# Varying an antibody Fv against a Streptomyces AraC family regulator

The target was an AraC family transcriptional regulator from Streptomyces, possibly a single domain of it.

Target sequence: MPWPWLEQWVISERLEAACRLLTSPQHAGLPVSAVAARCGFTSPSHFTRRFRATYGVTPREWRRHRTGEASRAVPEDRP

Starting Fv, with VH and VL each numbered sequentially: VH: EVQLVESGPGLVQPSQSLSITCTVSGFPLSLAFIHWVRQSPGKGLEWLGVISNNGDAYYNAAFISRLSITKDNSKSQVFFKMNSLQPNDTAVYYCDRKKQGTRGAAYWGQGTLVTVSA VL: DVLMTQSPLSLPVSLGDQASISCRSSQTLLEYLGYLLLEWYLQKPGQSPKLLIYKASNRAYGVPDRFSGSGSGTDFTLKISRVEAEDLGVYYCFQLQQGPPTFGGGTKLEIK

Co-folded model of the target and the binder:
Amino acid sequence: MPWPWLEQWVISERLEAACRLLTSPQHAGLPVSAVAARCGFTSPSHFTRRFRATYGVTPREWRRHRTGEASRAVPEDRP
Amino acid sequence: EVQLVESGPGLVQPSQSLSITCTVSGFPLSLAFIHWVRQSPGKGLEWLGVISNNGDAYYNAAFISRLSITKDNSKSQVFFKMNSLQPNDTAVYYCDRKKQGTRGAAYWGQGTLVTVSA
Amino acid sequence: DVLMTQSPLSLPVSLGDQASISCRSSQTLLEYLGYLLLEWYLQKPGQSPKLLIYKASNRAYGVPDRFSGSGSGTDFTLKISRVEAEDLGVYYCFQLQQGPPTFGGGTKLEIK
């Protein structure tokens, strides 16, 4: 059985991937629902709720405010 | 640059408490899960616990009675405290962050040796 | 707890050889949310462990393509297609899927 923290960690990793995908120039035309699906969320409403709980804004607001600025707000882990 | 640095006492007397600080940089601690692991010749690598982005701590049952993990997001520091140390708690103690999004990575501190005198 | 058993304990090789390291779990590791959280690390003397493989088969950032991970259920394998001097050290498998996360006992890759 998975640990309670494991589910939260997997969700946090998926949300971070979504942050990058939302502001990627290569995926500028990808709808928010498609971003959610690519990041492993089966429900767009669940995705939006968890995204807002974590980042304080909706995925649509994230894309609008951060297109071209993706590296400033979401840390990109580097070796 | 992502970096984690453990700072601990080096030498601890039997039955005393151990306090280690993990100072992180290059990412917001408020979004991270920080794991604690130790390594000893007798027991190898052992996972001790994790503190979530939200500040909830989860512990290996073998240590839960004597282990506390807390943090201060504004200082980018995680605090590890373990009570009632014995000589077999001598080990190198690490904090680490795991990432598995679009780029898989694990970031470990250099570790801090803690010796519990016999 | 899930016991992770590695074999061999020591693997002597010549540079350029293929190497294969096994890790077996005492319980079937079941995917969670599409994730199979099985990792491989390399630790060189005096250093912290370095991630090689995550999610059983994905190479970590910066890891050469001569490293590959495979397996499911209870049996997991790390392969190195052509061993280089920088690959020497102790390899650990690690599961964070079920119960407390647990490490294997290590496999030392060393020169014949």
């Amino acid at each position: 059985m998975p640990w309670p923290w494991l589910e939260q960690w997997v969700i946090s990793e998926r949300l971070e991937a979504a942050c990058r995908l939302l502001t990627s120039p290569q995926h500028a035309g990808l709808p928010v629902s498609a971003v959610a699906a690519r990041c492993g969320f089966t429900s767009p409403s669940h995705f939006t709720r968890r995204f807002r709980a974590t980042y304080g804004v909706t995925p649509r607001e994230w894309r609008r405010h951060r297109t071209g600025e993706a590296s400033r707000a979401v840390p990109e882990d580097r070796p | 640059e992502v970096q984690l640095v453990e700072s601990g006492p080096g030498l601890v007397q039997p039955s005393q408490s151990l306090s280690i600080t993990c100072t992180v940089s290059g990412f917001p601690l408020s979004l991270a899960f920080i794991h604690w692991v130790r390594q000893s010749p007798g027991k190898g690598l052992e996972w001790l616990g994790v503190i979530s982005n939200n500040g909830d701590a989860y512990y290996n049952a073998a240590f839960i009675s004597r282990l506390s993990i807390t943090k201060d997001n504004s200082k980018s520091q995680v605090f590890f405290k373990m009570n009632s140390l014995q000589p077999n708690d001598t080990a190198v103690y690490y904090c680490d962050r795991k990432k598995q999004g679009t780029r898989g990575a694990a970031y470990w501190g250099q570790g801090t040796l803690v010796t519990v005198s016999a | 707890d899930v016991l992770m058993t590695q074999s061999p304990l020591s693997l002597p090789v010549s540079l350029g050889d293929q190497a294969s390291i096994s890790c077996r779990s005492s319980q079937t590791l079941l995917e969670y949310l599409g994730y199979l959280l099985l990792e491989w690390y390399l630790q060189k003397p005096g250093q912290s462990p370095k991630l090689l493989i995550y999610k059983a088969s994905n190479r970590a950032y910066g890891v050469p393509d001569r490293f590959s991970g495979s397996g499911s259920g209870t049996d997991f394998t790390l392969k190195i297609s052509r061993v280089e001097a920088e690959d020497l050290g102790v390899y650990y498998c690690f599961q964070l899927q079920q119960g407390p996360p647990t490490f294997g006992g290590g496999t030392k890759l060393e020169i014949k």

All structures and binding outcomes described here were predicted by computation, and none was measured in an assay.

## CDR-L3 and the target's N-terminal loop

The first variant was VL P100G, which removed a CDR-L3 proline that rested against target Trp3. The replacement was predicted to be harmless but no help, and the starting design remained the running best. Glycine only grazed the tryptophan, which suggested that the contact made by the proline ring contributed little.

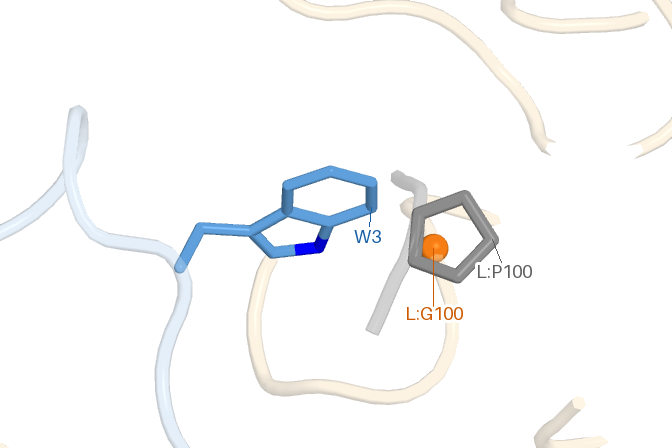
VL P100G is shown beside target Trp3, with the old side chain in gray, the new one in orange and the target in blue. Throughout, dashed lines are the polar contacts of just the one model drawn; the text counts only contacts that most of the models share.

## The target's C-terminal tail and the rim of the site

VH F27I replaced a CDR-H1 phenylalanine that lay against Pro75 in the target's tail. The calculation neither favored nor disfavored it, so it was not kept. Isoleucine found no lasting contact with the target. Elsewhere, VL Tyr35 reached target Trp9, while VH Lys99 lost its salt bridge to target Glu13 and VL Leu33 left target Glu7. These changes were probably minor or offset one another.

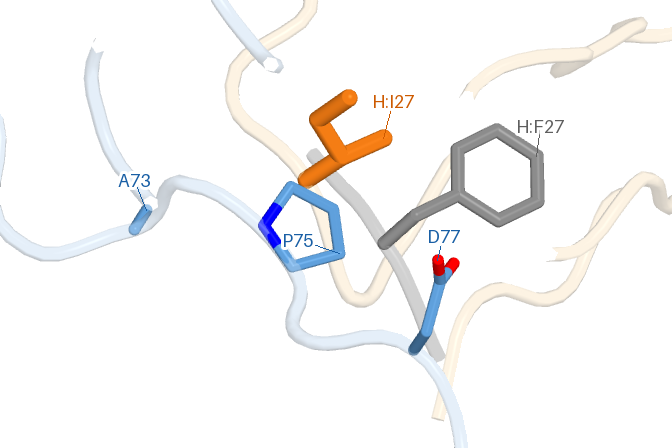
VH F27I is shown with target Ala73, Pro75 and Asp77.

In CDR-L2, VL Y61F took the hydroxyl off a tyrosine that touched Pro79, the target's last residue. Predicted binding stayed about the same, and the tyrosine was retained. Phenylalanine had no steady partner on the target, so the original contact, at a presumably mobile chain end, seemed dispensable.

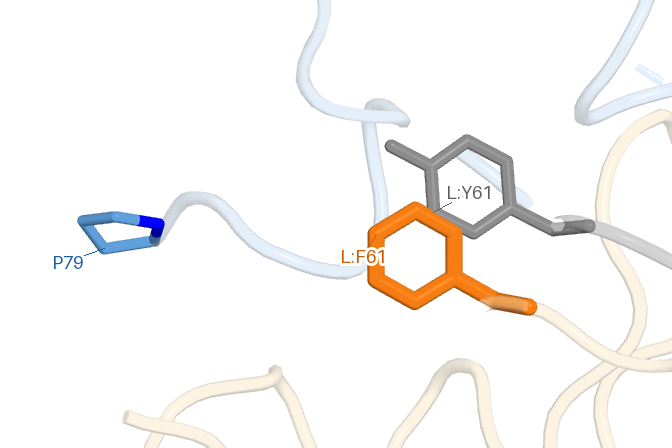
VL Y61F is shown near target Pro79.

VH Y59F made the same chemical change in CDR-H2, at a tyrosine that only brushed target Trp3. It was predicted to be neutral and was set aside. Phenylalanine stayed just as peripheral, which probably explained why the hydroxyl was not missed. A hydrogen bond appeared between VH Thr102 and target Arg20 without evident benefit.

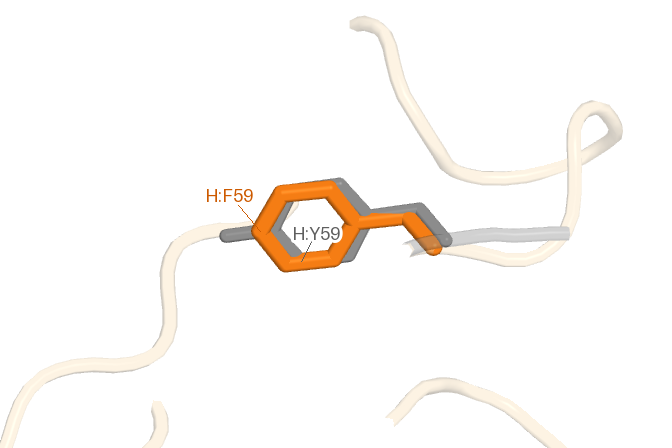
VH Y59F is shown with no target residue near enough to draw.

Next came VH Y107F, at a CDR-H3 tyrosine in glancing contact with target Asp77. The calculation had no real preference, and the running best stood. The new ring skimmed target Arg78 instead, and apparently neither side chain engaged the tail closely enough to matter.

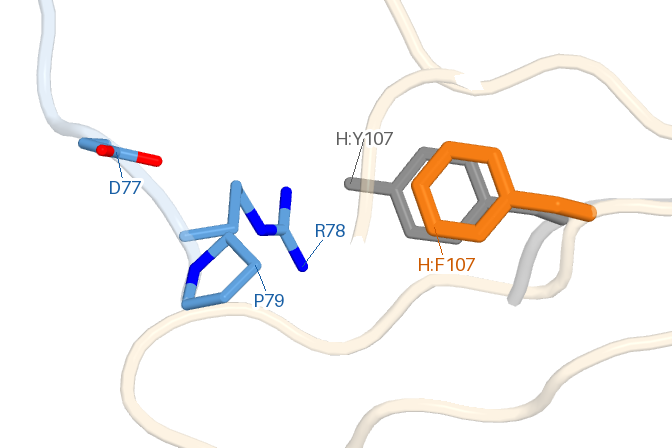
VH Y107F is shown with target Asp77, Arg78 and Pro79.

VH P28Y put a large aromatic residue in place of a CDR-H1 proline that sat against target Pro75. This was predicted neither to strengthen nor to weaken binding, and it was not carried forward. Tyrosine covered target Ala73 as well as Pro75, but extra surface against this loop seemed to be worth little.

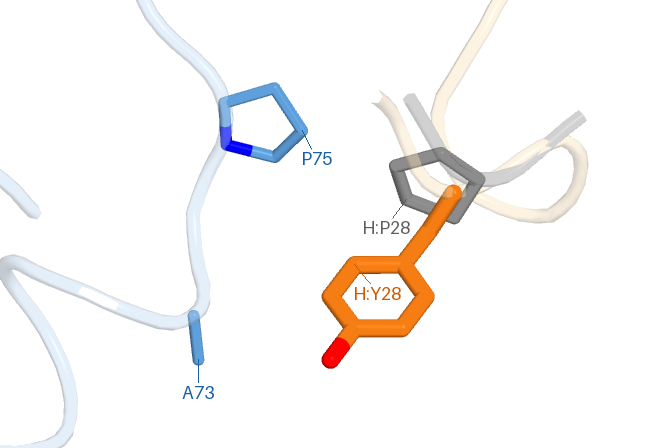
VH P28Y is shown with target Ala73 and Pro75.

## The loops around the target's N-terminal helical region

VL Y35M changed a CDR-L1 tyrosine that leaned on target Val10. The replacement was predicted to strengthen binding, and this variant became the running best. Methionine kept the contact with the valine, and VL Tyr32 now joined it there, while VL Leu33 came away from target Glu7 and VL Leu37 from target Trp9. A flexible, nonpolar chain may have fitted around the small branched valine better than a rigid ring, allowing its neighbor to close in.

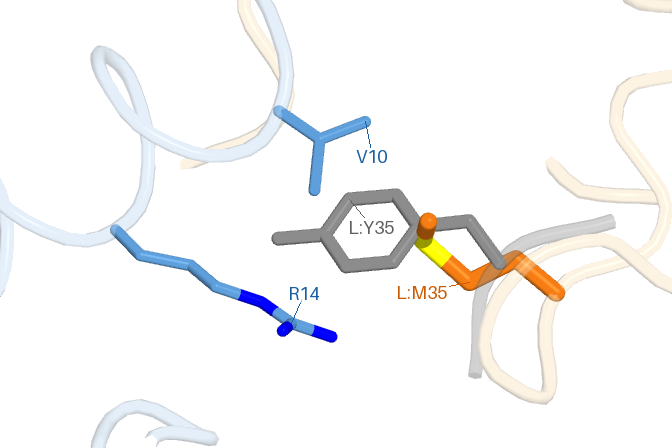
VL Y35M is shown with target Val10 and Arg14.

On that background, VH Y58E replaced a CDR-H2 tyrosine lying across target Trp3, Pro4 and Trp5. The calculation favored it, and it was added to the running best. Glutamate preserved those contacts and made a hydrogen bond to the backbone of target Trp5. That residue lay in the first turn of a helix, where backbone amides lack their usual partners and a negative charge is generally welcome, so a capping interaction was the likely source of the gain. Elsewhere, VH Phe33 exchanged target Trp5 for Ser12, VH Lys99 lost its packing against target Glu13, and VL Tyr32 left target Glu7.

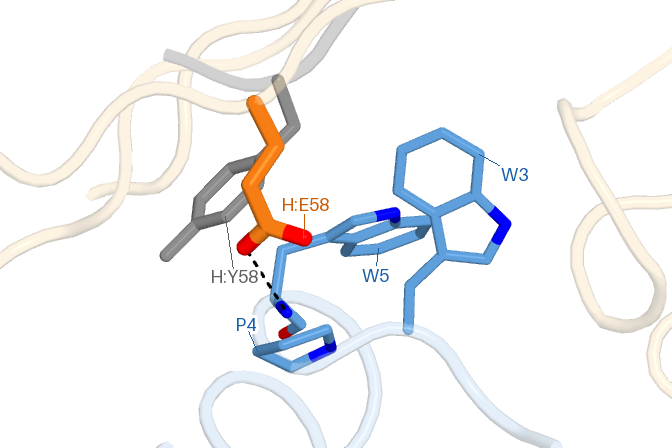
VH Y58E is shown with target Trp3, Pro4 and Trp5.

VH G101L added a side chain in CDR-H3, where glycine had made a backbone hydrogen bond to target Glu13. It was predicted to be helpful and joined the two earlier replacements in the running best. Leucine settled against target Trp9 and Glu13, and the loop redistributed its contacts. VH Gln100 gave up target Trp9 and its backbone hydrogen bond to target Glu13, while VH Thr102 gained such a bond. VH Lys98 came against the tryptophan and VH Lys99 against the glutamate. The leucine probably buried more nonpolar surface while its neighbor took over the hydrogen bonding.

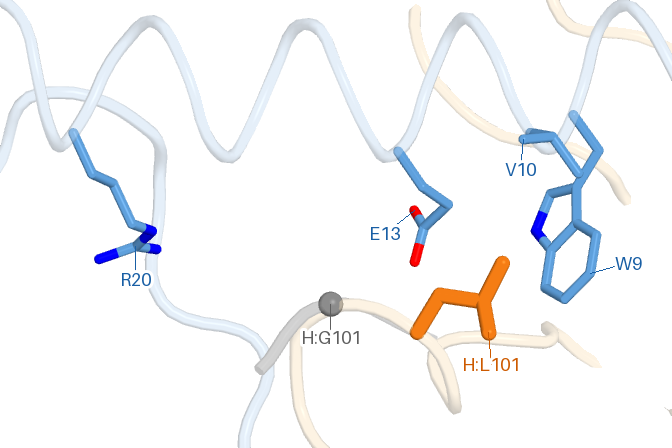
VH G101L is shown with target Trp9, Val10, Glu13 and Arg20.

In CDR-H1, VH F33I replaced a phenylalanine that spanned target Gln8, Trp9 and Ser12. Predicted binding was essentially level with the running best, and phenylalanine stayed. Isoleucine still met target Gln8 and Trp9 but fell short of Ser12. VH Leu101 gained a backbone hydrogen bond to target Glu13, and VL Leu37 lost target Leu6. A smaller hydrophobic side chain therefore seemed sufficient here.

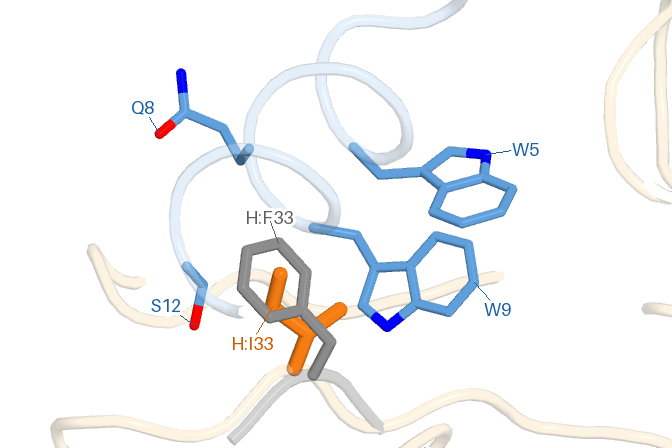
VH F33I is shown with target Trp5, Gln8, Trp9 and Ser12.

## The VL side of the site

VL P100Y returned to the CDR-L3 proline that rested on target Trp3. The replacement was predicted to be harmless, without any advantage, and was not adopted. Tyrosine also lay against the tryptophan, although VH Trp47 lost its own contact with it. Since glycine had been tolerated too, this position appeared largely indifferent to side-chain size.

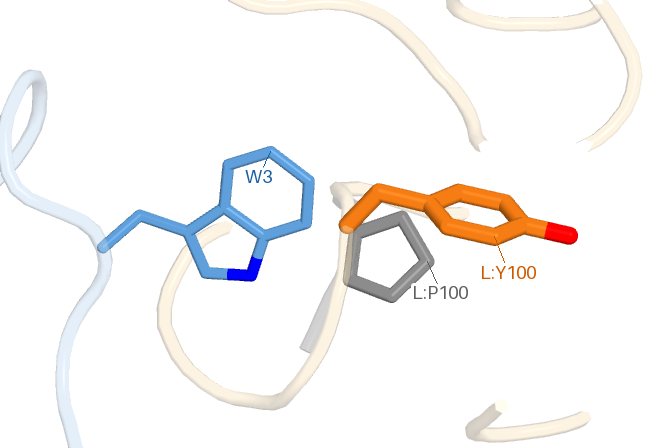
VL P100Y is shown beside target Trp3.

In the same loop, VL L96E introduced a carboxylate where leucine had touched target Trp9. It was predicted to weaken binding greatly, and the leucine was kept. Glutamate no longer engaged that tryptophan and made only marginal contact with target Trp5 and Leu6. Across the site, VH Glu58 lost both its contact with target Trp3 and its hydrogen bond to the target Trp5 backbone, and VH Phe33 left target Ser12. VL Tyr32 regained target Glu7 and VL Leu33 made a backbone hydrogen bond to target Arg14, but these did not compensate. The likely cost was placing a charge among nonpolar residues with no partner to replace its water.

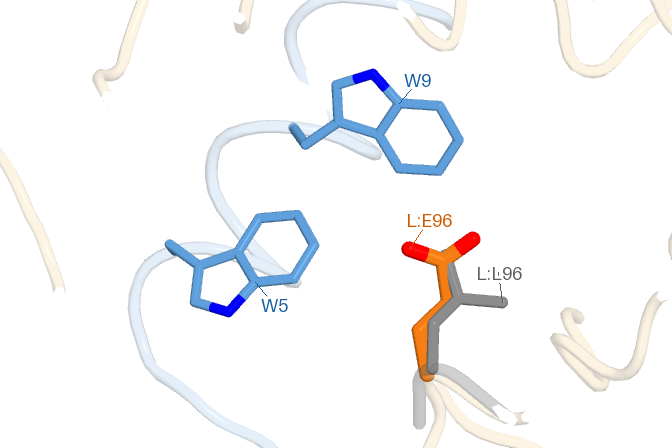
VL L96E is shown with target Trp5 and Trp9.

VL Y32S shortened the CDR-L1 tyrosine that covered target Pro2, Leu6 and Val10. This variant was disfavored by the calculation and was dropped. Serine scarcely reached target Pro2 and Leu6 and missed Val10, so the simplest explanation was the loss of a broad ring over a hydrophobic patch. VH contacts shifted as well. VH Gln100 displaced VH Lys98 and Leu101 as a packing partner of target Trp9 and recovered its backbone hydrogen bond to target Glu13. VH Leu101 met target Arg14, and VH Phe33 lost target Ser12.

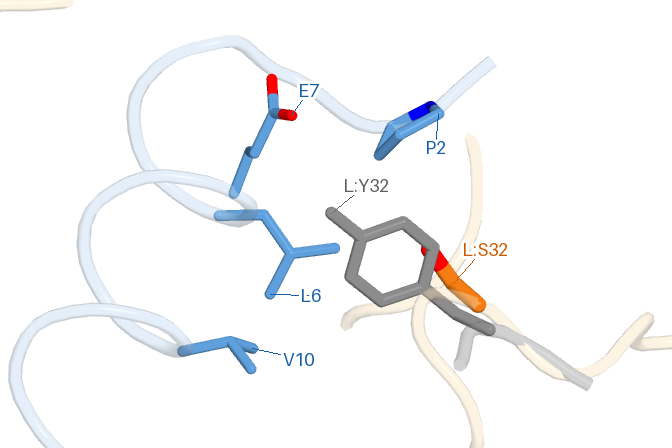
VL Y32S is shown with target Pro2, Leu6, Glu7 and Val10.

## CDR-H2 and target Trp3 and Trp5

VH Y59K placed a positive charge at the tyrosine that lightly touched target Trp3. It was predicted to make little difference, leaving the running best unchanged. Lysine likewise only brushed the tryptophan. Together with the phenylalanine variant, this suggested a side chain too far from the target for its chemistry to count.

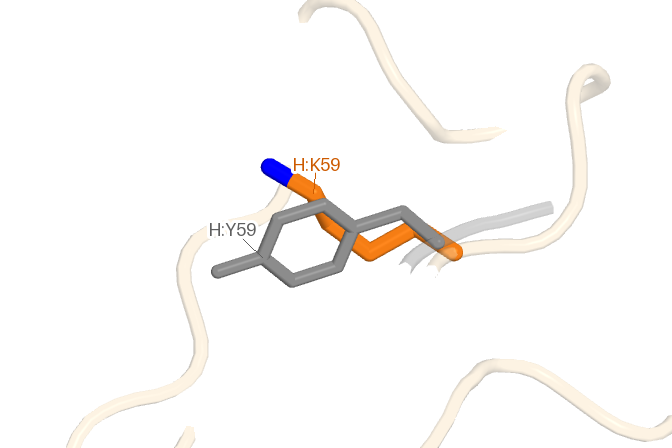
VH Y59K is shown without target residues, none being close enough to include.

VH V50M lengthened a valine that sat against target Trp5. The calculation strongly disfavored it, and valine was retained. Methionine touched both target Trp3 and Trp5, while VL Pro101 gained contact with target Trp3 and VL Tyr32 with target Glu7. However, VH Glu58 lost its hydrogen bond to the target Trp5 backbone, and VL Gly99 lost its backbone hydrogen bond to target Trp3. The longer side chain probably crowded a snug pocket and nudged the target's N-terminus out of position for those bonds.

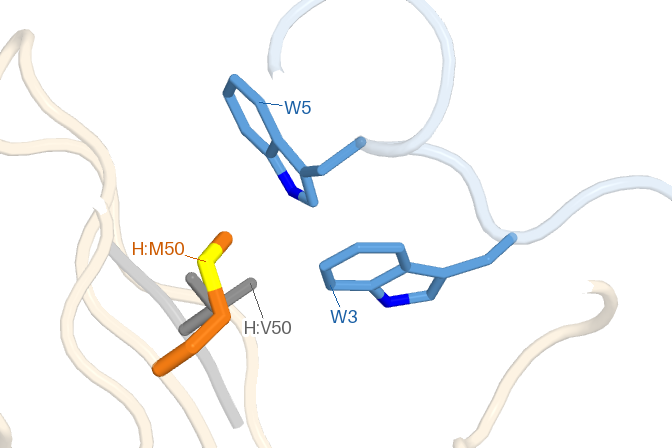
VH V50M is shown with target Trp3 and Trp5.

## The interface as a whole

The best design overall was VL Y35M + VH Y58E + VH G101L. It was predicted to bind far better than the starting Fv, and its interface was modelled with confidence.

Final sequence: VH: EVQLVESGPGLVQPSQSLSITCTVSGFPLSLAFIHWVRQSPGKGLEWLGVISNNGDAEYNAAFISRLSITKDNSKSQVFFKMNSLQPNDTAVYYCDRKKQLTRGAAYWGQGTLVTVSA VL: DVLMTQSPLSLPVSLGDQASISCRSSQTLLEYLGMLLLEWYLQKPGQSPKLLIYKASNRAYGVPDRFSGSGSGTDFTLKISRVEAEDLGVYYCFQLQQGPPTFGGGTKLEIK

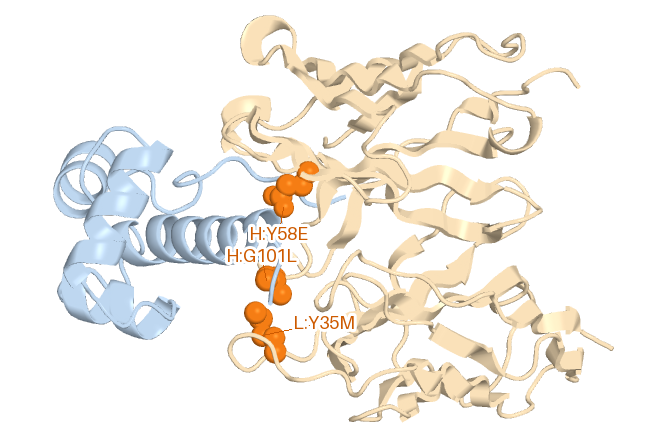
The whole final complex is shown with the target in pale blue, the binder in pale orange and the side chains from VL Y35M + VH Y58E + VH G101L as orange spheres.

The predictions favored a binder that fitted closely around the target's hydrophobic N-terminal stretch. Target Trp5 was held by VH His35 and the compact VH Val50. Target Trp9 was suited by leucines at VL 96 and VH 101, with either phenylalanine or isoleucine at VH 33. The patch formed by target Pro2, Leu6 and Val10 was best covered by a large ring at VL 32, with a flexible nonpolar residue at VL 35 against the valine.

Polar contacts bordered this core in the favored model. At one end, glutamate at VH 58 bonded to the start of the target helix, and the VL Gly99 backbone bonded to target Trp3. At the other, VH Lys99, Thr102 and Arg103 met the acidic patch of target Glu13 and Glu16, although no variant tested those side chains.

The calculation disfavored a negative charge at VL 96, a longer side chain at VH 50 and a small polar one at VL 32. The replacements tried at VH 59, at VL 100 and opposite the target's C-terminal tail made little predicted difference. Overall, the predictions favored covering the nonpolar core without crowding it, while keeping the hydrogen bonds at the start of the helix intact.